Engineer: How does a nanobody grip a site made mostly of loops, where a tryptophan and prolines lie alongside acidic and basic side chains? The target is a thioredoxin family protein from Isosphaeraceae.

Target sequence: MTNPRPIPGWTPSTPEISGASIHDLAQRHPALAVHFWAPWNGHDPTMDRNIQPIRERFAGRVHFVSCNIDLAANDELARRCRIRNVPTLVVLVDGDPREPIVGCRGPDTLAAAIEVRLVSSESKRWRPFGTR

Starting nanobody: QVQLVESGGGLVQAGGSLRLSCAASGSTSGIFLMGWYRQAPGKQREVVATSKSDGGTYYADSVKGRFTISRDNDKNTVDLQMNNLKPEDTADYYCRALSIGEDGYLTSYWGQGTQVTVSS

Structure prediction before any mutation:
């Protein structure tokens, strides 16, 4: 009974993308953060609010977008990103999905999780086993 | 693998009612959400109503109070009772099952659709 009610008509504040366009987007943006969301999920608005203060912290480094899992065109991207539920944030580095950041997380925790995923794009040999 | 079979669509006059039914078969134990979606010509597919396995429901604002979703977990069916239909409800209606498999991946299954046409 602790799940927040979904908000009809609500959509995330970050630009909506299609899985069909992800390749072109990844060419323009070496690092993407994709918020996977659904209209029936009451936690997605909280996740969106938590993303907002960190977008400025990552300006010029990470491009934030949203992907609606209720659209069939997005099924392949969601599968490729290995998401298990929503909300989930997935960082793509040069088009390659990193380990999903599962669940609604506060801004500082989310920012730290994003930084971990970015390290391998700055040094592909750096990432130690187990830091996922 | 999950297969979904829809039924119940058709032509109806405004103000009328229809009941859509969807049955899931196959590997159904991982399904945590079943729902109805619709797509009008030239528009994106949109959620109409969903039912989670725990009993939680969601309705799009445009159908709340007129449509009722019901789920039978024993039969793996989800029905949509549509009352007071309007021409704006004209669309292809699709059943969806959303599942987590043993591999942990989110997997979406869609039916082939059933047409609802509401005439004035």
């Amino acid at each position: 009974m602790t799940n927040p009610r979904p908000i009809p008509g609500w959509t995330p504040s970050t630009p909506e993308i299609s899985g069909a366009s992800i390749h072109d987007l990844a060419q323009r943006h070496p690092a993407l953060a994709v918020h996977f969301w659904a209209p029936w999920n009451g936690h997605d608005p909280t996740m969106d609010r938590n993303i907002q203060p960190i977008r400025e912290r990552f300006a010029g480094r990470v491009h934030f977008v949203s992907c609606n899992i209720d659209l069939a065109a997005n099924d392949e991207l969601a599968r490729r990103c290995r998401i298990r539920n929503v909300p989930t944030l997935v960082v793509l580095v040069d088009g390659d999905p990193r380990e999903p950041i599962v669940g609604c997380r506060g801004p500082d925790t989310l920012a730290a999780a994003i930084e971990v995923r970015l390290v391998s794009s700055e040094s592909k040999r750096w990432r130690p086993f187990g830091t996922r | 693998q999950v297969q979904l079979v829809e039924s119940g669509g058709g032509l109806v006059q405004a103000g009328g009612s229809l009941r859509l039914s969807c049955a899931a078969s196959g590997s159904t134990s991982g399904i945590f959400l079943m729902g109805w979606y619709r797509q009008a010509p030239g528009k994106q597919r949109e959620v109409v109503a969903t039912s989670k396995s725990d009993g939680g429901t969601y309705y799009a604002d445009s159908v709340k109070g007129r449509f009722t979703i019901s789920r039978d977990n024993d039969k793996n069916t989800v029905d949509l009772q549509m009352n007071n239909l309007k021409p704006e409800d004209t669309a292809d209606y699709y059943c969806r099952a959303l599942s987590i498999g043993e591999d942990g991946y989110l997997t979406s299954y869609w039916g082939q659709g059933t047409q609802v046409t509401v005439s004035s």

Analyst: It has to cover nonpolar surface while giving any buried polar groups a partner. All structures and binding effects here are model predictions, not experimental findings. Residues are numbered sequentially along each chain, without an antibody scheme. Every edit is in the binder, and each candidate is compared with the parent sequence, the best design so far.

Engineer: Take L106M. In CDR3, L106 rests against target I83 and R84, and its backbone hydrogen-bonds to that of I83.

Analyst: The candidate outperforms the start in silico and becomes the parent sequence. M106 keeps those contacts and adds target I69, probably because its flexible, unbranched side chain reaches farther.

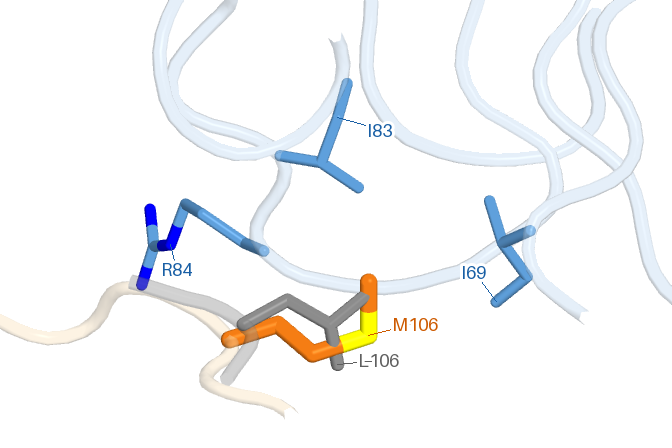
L106M beside target I69, I83 and R84, with the old side chain gray, the new one orange and the target blue. Only one of the repeated predictions is pictured each time, with dashes for its possible hydrogen bonds; the text follows the consensus of the predictions, so the two can differ.

Engineer: What about R96W with Y105H, both in CDR3? R96 forms salt bridges with target D70 and D75 and hydrogen-bonds to the I69 backbone. Y105 lies against target R82 and R84.

Analyst: The modelled interaction gets much weaker, and no reliable pose emerges. Losing the charge opposite the aspartates is a plausible cause, but the edits can't be separated.

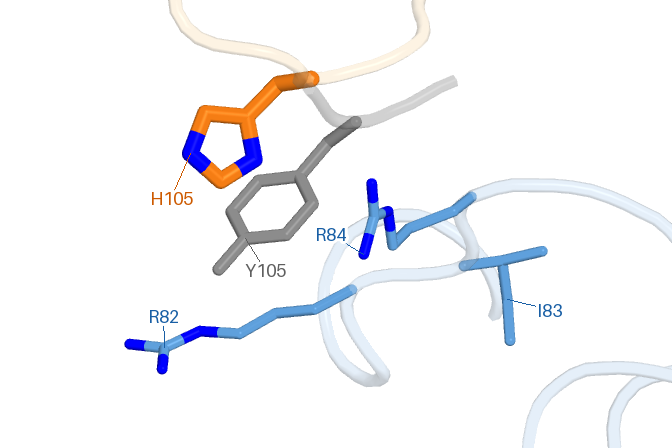
Y105H overlaid on the parent's pose, near target R82, I83 and R84.

Engineer: And Y105D alone, replacing the ring beside those arginines?

Analyst: It underperforms in silico, even though D105 forms salt bridges with target R82 and R84. Exposed charge pairs may be worth less than a broad ring lying against the arginines.

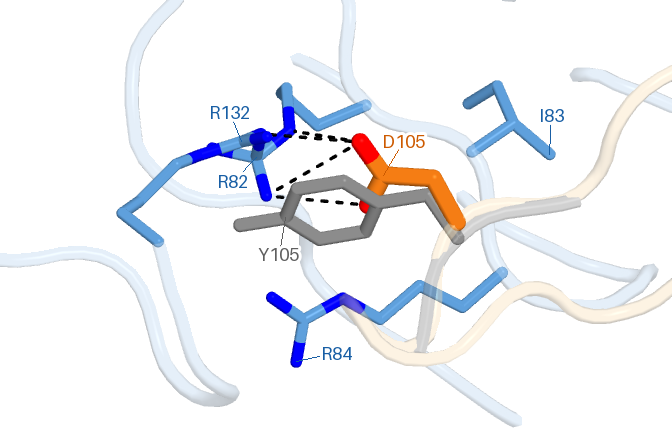
Y105D with target R82, I83, R84 and R132.

Engineer: How do L98M and S108D fare? In CDR3, L98 contacts target W40, while S108 just grazes target D75.

Analyst: They underperform badly in silico, leaving the binder's placement uncertain. D108 might repel D75, though M98 could also be responsible.

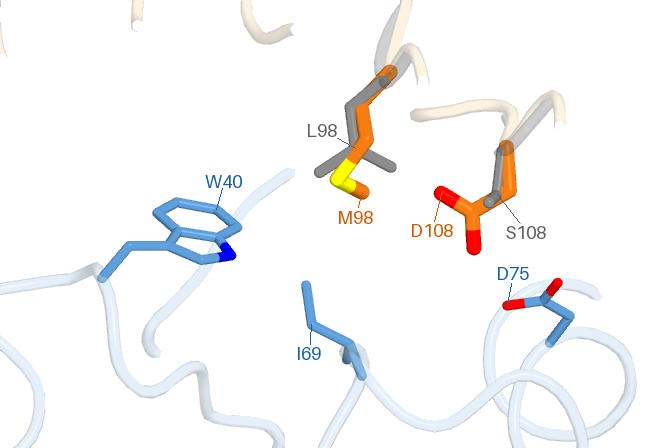
L98M and S108D overlaid on the parent's pose, with target W40, I69 and D75.

Engineer: Consider Y58V with Y105V. Y58, in CDR2, covers target P6, P39 and W40, and Y105 lies along the target arginines.

Analyst: The modelled interaction weakens sharply. V58 loses target P39 and V105 loses target R84. Binder F32 gains contact with W40, but binder Q44, V47 and T50 lose their contacts. Valine may be too short at either position or both.

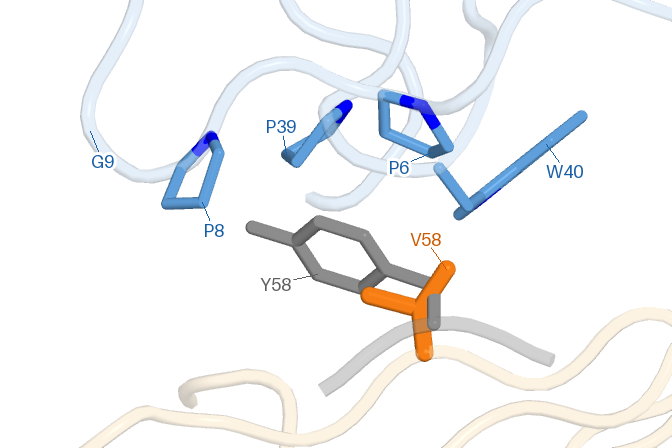
Y58V with target P6, P8, G9, P39 and W40.

Engineer: Suppose R96F and Y105L replace the partners of the target's aspartates and arginines.

Analyst: That candidate underperforms by a wide margin in silico, with no dependable pose. Phenylalanine cannot form salt bridges, which may matter, although L105's share is unknown.

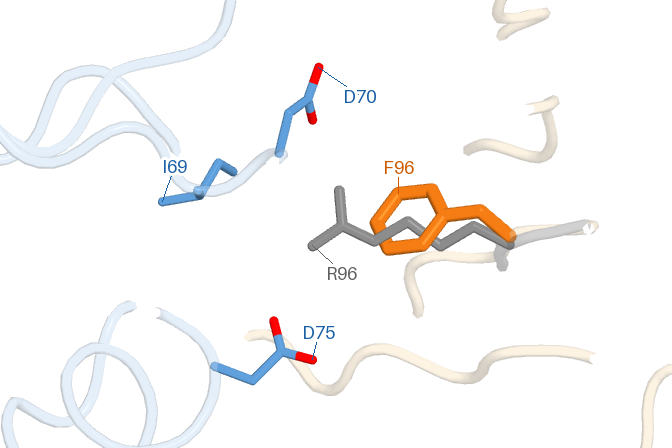
R96F overlaid on the parent's pose, near target I69, D70 and D75.

Engineer: What of Y58P with R96E, changing the ring over target W40 and the charge facing target D70?

Analyst: The modelled interaction is far weaker and its geometry unresolved. Glutamate would face like charges, while proline removes the aromatic surface and constrains the backbone. Either could be enough.

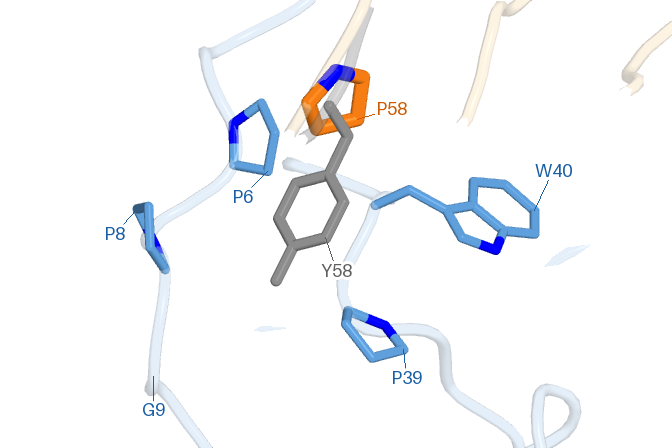
Y58P overlaid on the parent's pose, with target P6, P8, G9, P39 and W40.

Engineer: How about L33Q with S108I? L33, in CDR1, sits against target W40, and S108 is at the fringe of target D75.

Analyst: In silico, the pair underperforms heavily. Q33 still meets W40 and I108 presses against D75, but binder K52 loses W40 and binder R96 loses its D75 salt bridge. A polar group beside the tryptophan and a greasy one beside the aspartate may both be mismatched.

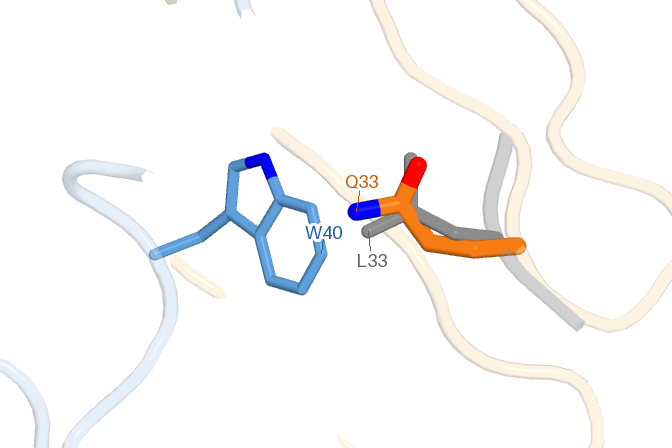
L33Q beside target W40.

Engineer: In CDR2, K52 contacts target W40 and D54 brushes target N3. What do K52Y and D54S do?

Analyst: They make the modelled interaction much weaker, without a trustworthy pose. Tyrosine might crowd W40, but this pair alone can't establish that.

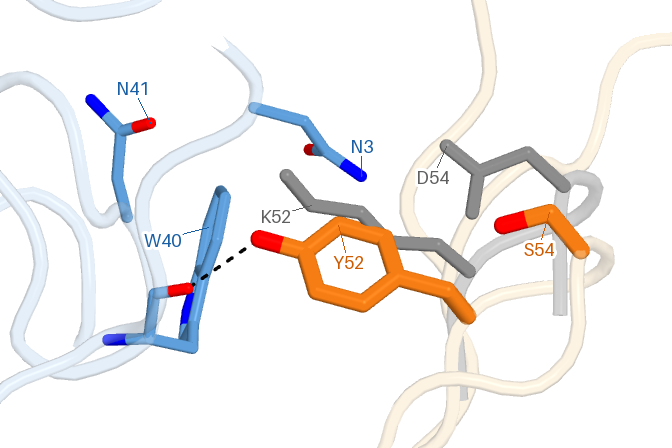
K52Y and D54S with target N3, W40 and N41.

Engineer: And L98H, at the leucine against target W40?

Analyst: It underperforms severely in silico. H98 keeps W40 and adds a hydrogen bond to target D70, so the contacts don't explain the drop. Burying a more polar ring may be costly.

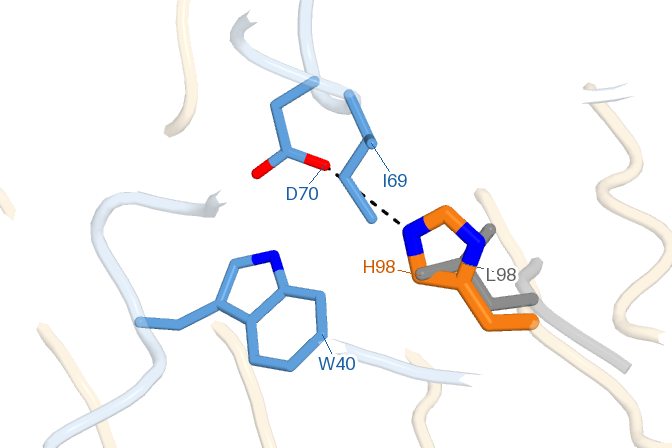
L98H with target W40, I69 and D70.

Engineer: What does D54S do by itself, at that light contact with target N3?

Analyst: The modelled interaction is essentially unchanged, and the parent sequence stays. S54 has no persistent target contact, and binder Q44 loses target L71. This points to K52Y as the likelier problem in the earlier pair.

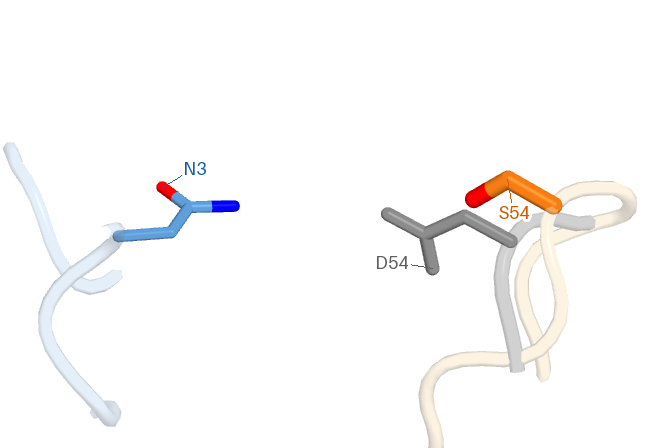
D54S near target N3.

Engineer: Take R96H alone, at the arginine bridging target D70 and D75.

Analyst: The modelled interaction becomes far weaker, and no pose is convincing. Histidine is shorter and mostly neutral, so arginine's reach and charge probably matter, consistent with every other replacement here.

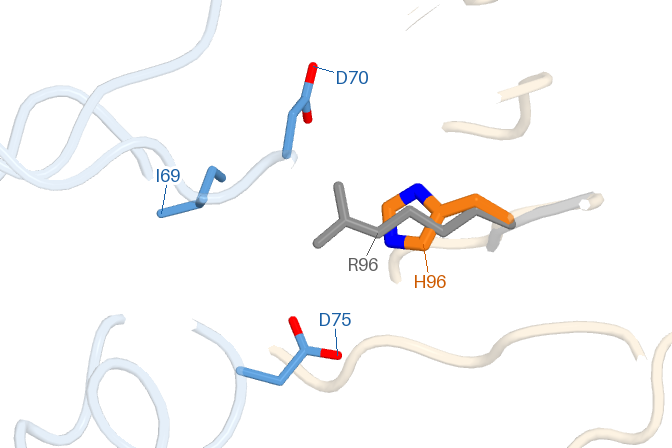
R96H overlaid on the parent's pose, with target I69, D70 and D75.

Engineer: What about Y58L with S108L? The old residues cover target P6, P39 and W40, and skim target D75, respectively.

Analyst: This candidate greatly underperforms in silico and cannot be placed reliably. Losing the flat ring or crowding D75 could explain it, but neither edit is isolated.

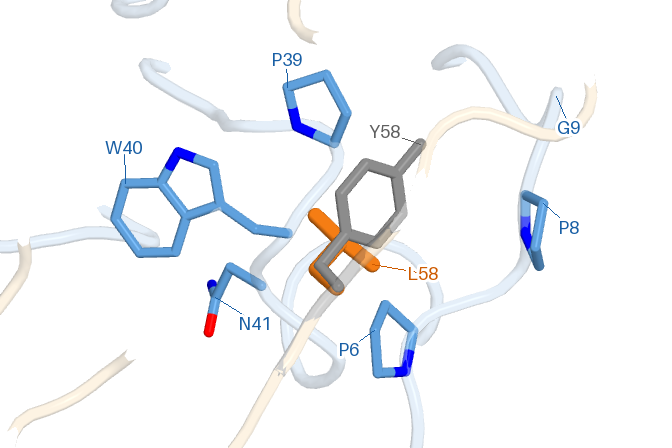
Y58L overlaid on the parent's pose, with target P6, P8, G9, P39, W40 and N41.

Engineer: Consider L98W with G104A, both in CDR3. L98 leans on target W40, and G104 hardly reaches target R84.

Analyst: The modelled interaction gets stronger, so both edits enter the parent sequence. W98 contacts target W40 and I69 and hydrogen-bonds to D70, while A104 remains marginal. Binder R96 shifts its backbone bond from I69 to D70, binder F32 gains W40, and binder Y105 hydrogen-bonds to R84. Binder K52 and M106 lose W40 and I69, respectively. The indole may combine broad packing with a useful donor, though credit remains shared.

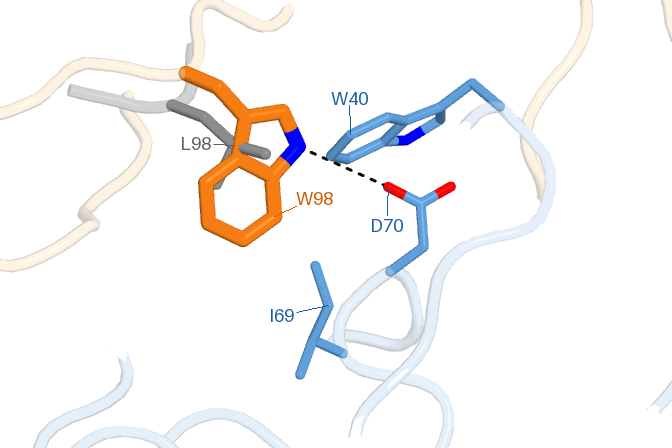
L98W with target W40, I69 and D70.

Engineer: How do I100N and A104L fare? Both old CDR3 residues only graze target R84.

Analyst: Together they outperform the parent sequence in silico and are carried forward. N100 hydrogen-bonds to the R84 backbone, and L104 packs against that residue. Binder M106 regains target I69, while binder Y105 loses its hydrogen bond to R84. Fuller engagement of R84 may explain the gain, with neither edit isolated.

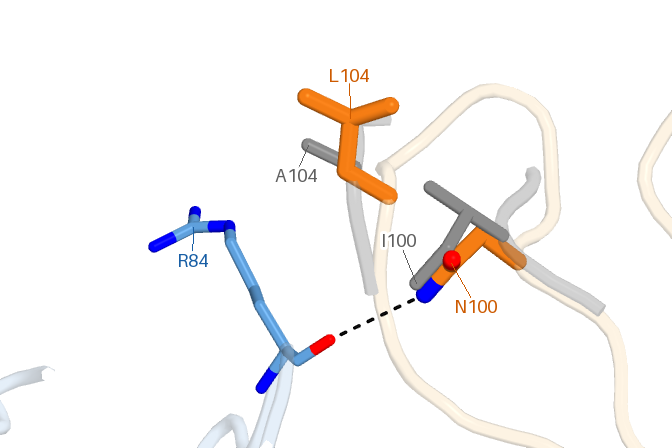
I100N and A104L around target R84.

Engineer: What if W98L restores leucine, where tryptophan touches target W40, I69 and D70?

Analyst: The modelled interaction gets weaker, so W98 stays. L98 keeps only W40. Binder K52 and R96 recover earlier contacts, but binder N100 loses its R84 bond and binder M106 loses target N85. This supports a contribution from tryptophan itself, perhaps partly by positioning CDR3.

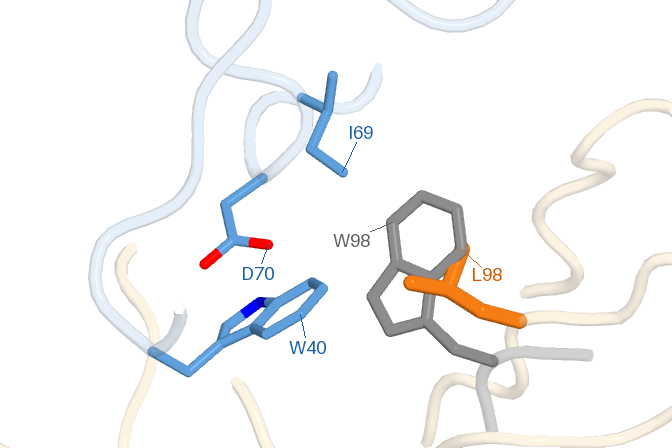
W98L with target W40, I69 and D70.

Engineer: And M106W? Methionine nestles among target I69, I83, R84 and N85, with its backbone bonded to I83.

Analyst: It underperforms drastically in silico, with no credible pose. The space suited to methionine probably cannot hold a rigid indole.

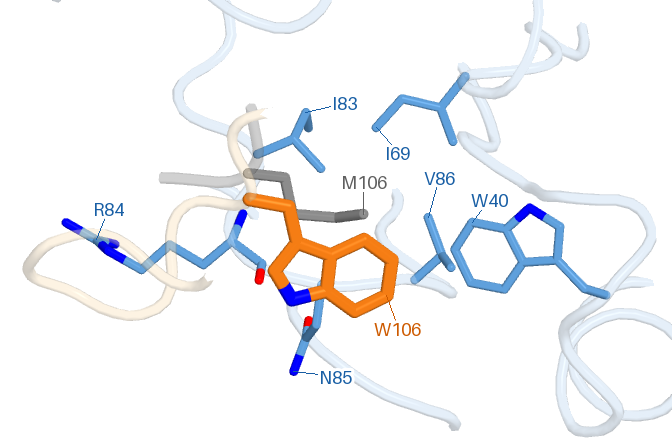
M106W overlaid on the parent's pose, with target W40, I69, I83, R84, N85 and V86.

Engineer: Which design is best overall?

Analyst: The one carrying L98W, I100N, G104L and L106M. It far outperforms the start in silico, and its interface is confidently predicted.

Final nanobody: QVQLVESGGGLVQAGGSLRLSCAASGSTSGIFLMGWYRQAPGKQREVVATSKSDGGTYYADSVKGRFTISRDNDKNTVDLQMNNLKPEDTADYYCRAWSNGEDLYMTSYWGQGTQVTVSS

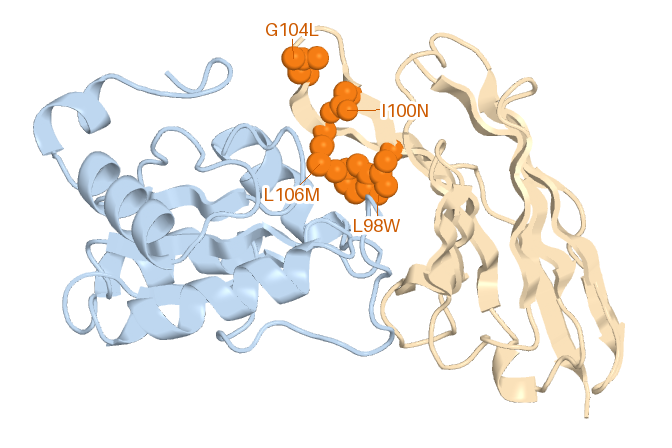
The final complex, with the target pale blue, the binder pale orange and the changed side chains as orange spheres.

Engineer: What does this target want from a binder?

Analyst: The predictions favor surrounding target W40 with nonpolar and aromatic surface, including binder L33, Y58 and W98, although the evidence at 33 and 58 comes from paired edits. Target D70 suits arginine at binder 96, supported by hydrogen bonds from binder Y37 and W98. Along target R82 to N85, the predictions favor tyrosine at binder 105, flexible methionine at 106, and asparagine at 100 together with leucine at 104. Binder 54 tolerates serine.

They disfavor replacing R96, histidine at 98, aspartate at 105, tryptophan at 106 and probably tyrosine at 52. Larger or acidic residues at binder 108 are suspect, though never tested alone. An added hydrogen bond or salt bridge does not by itself improve predicted binding, and it appears to help most when good packing comes with it.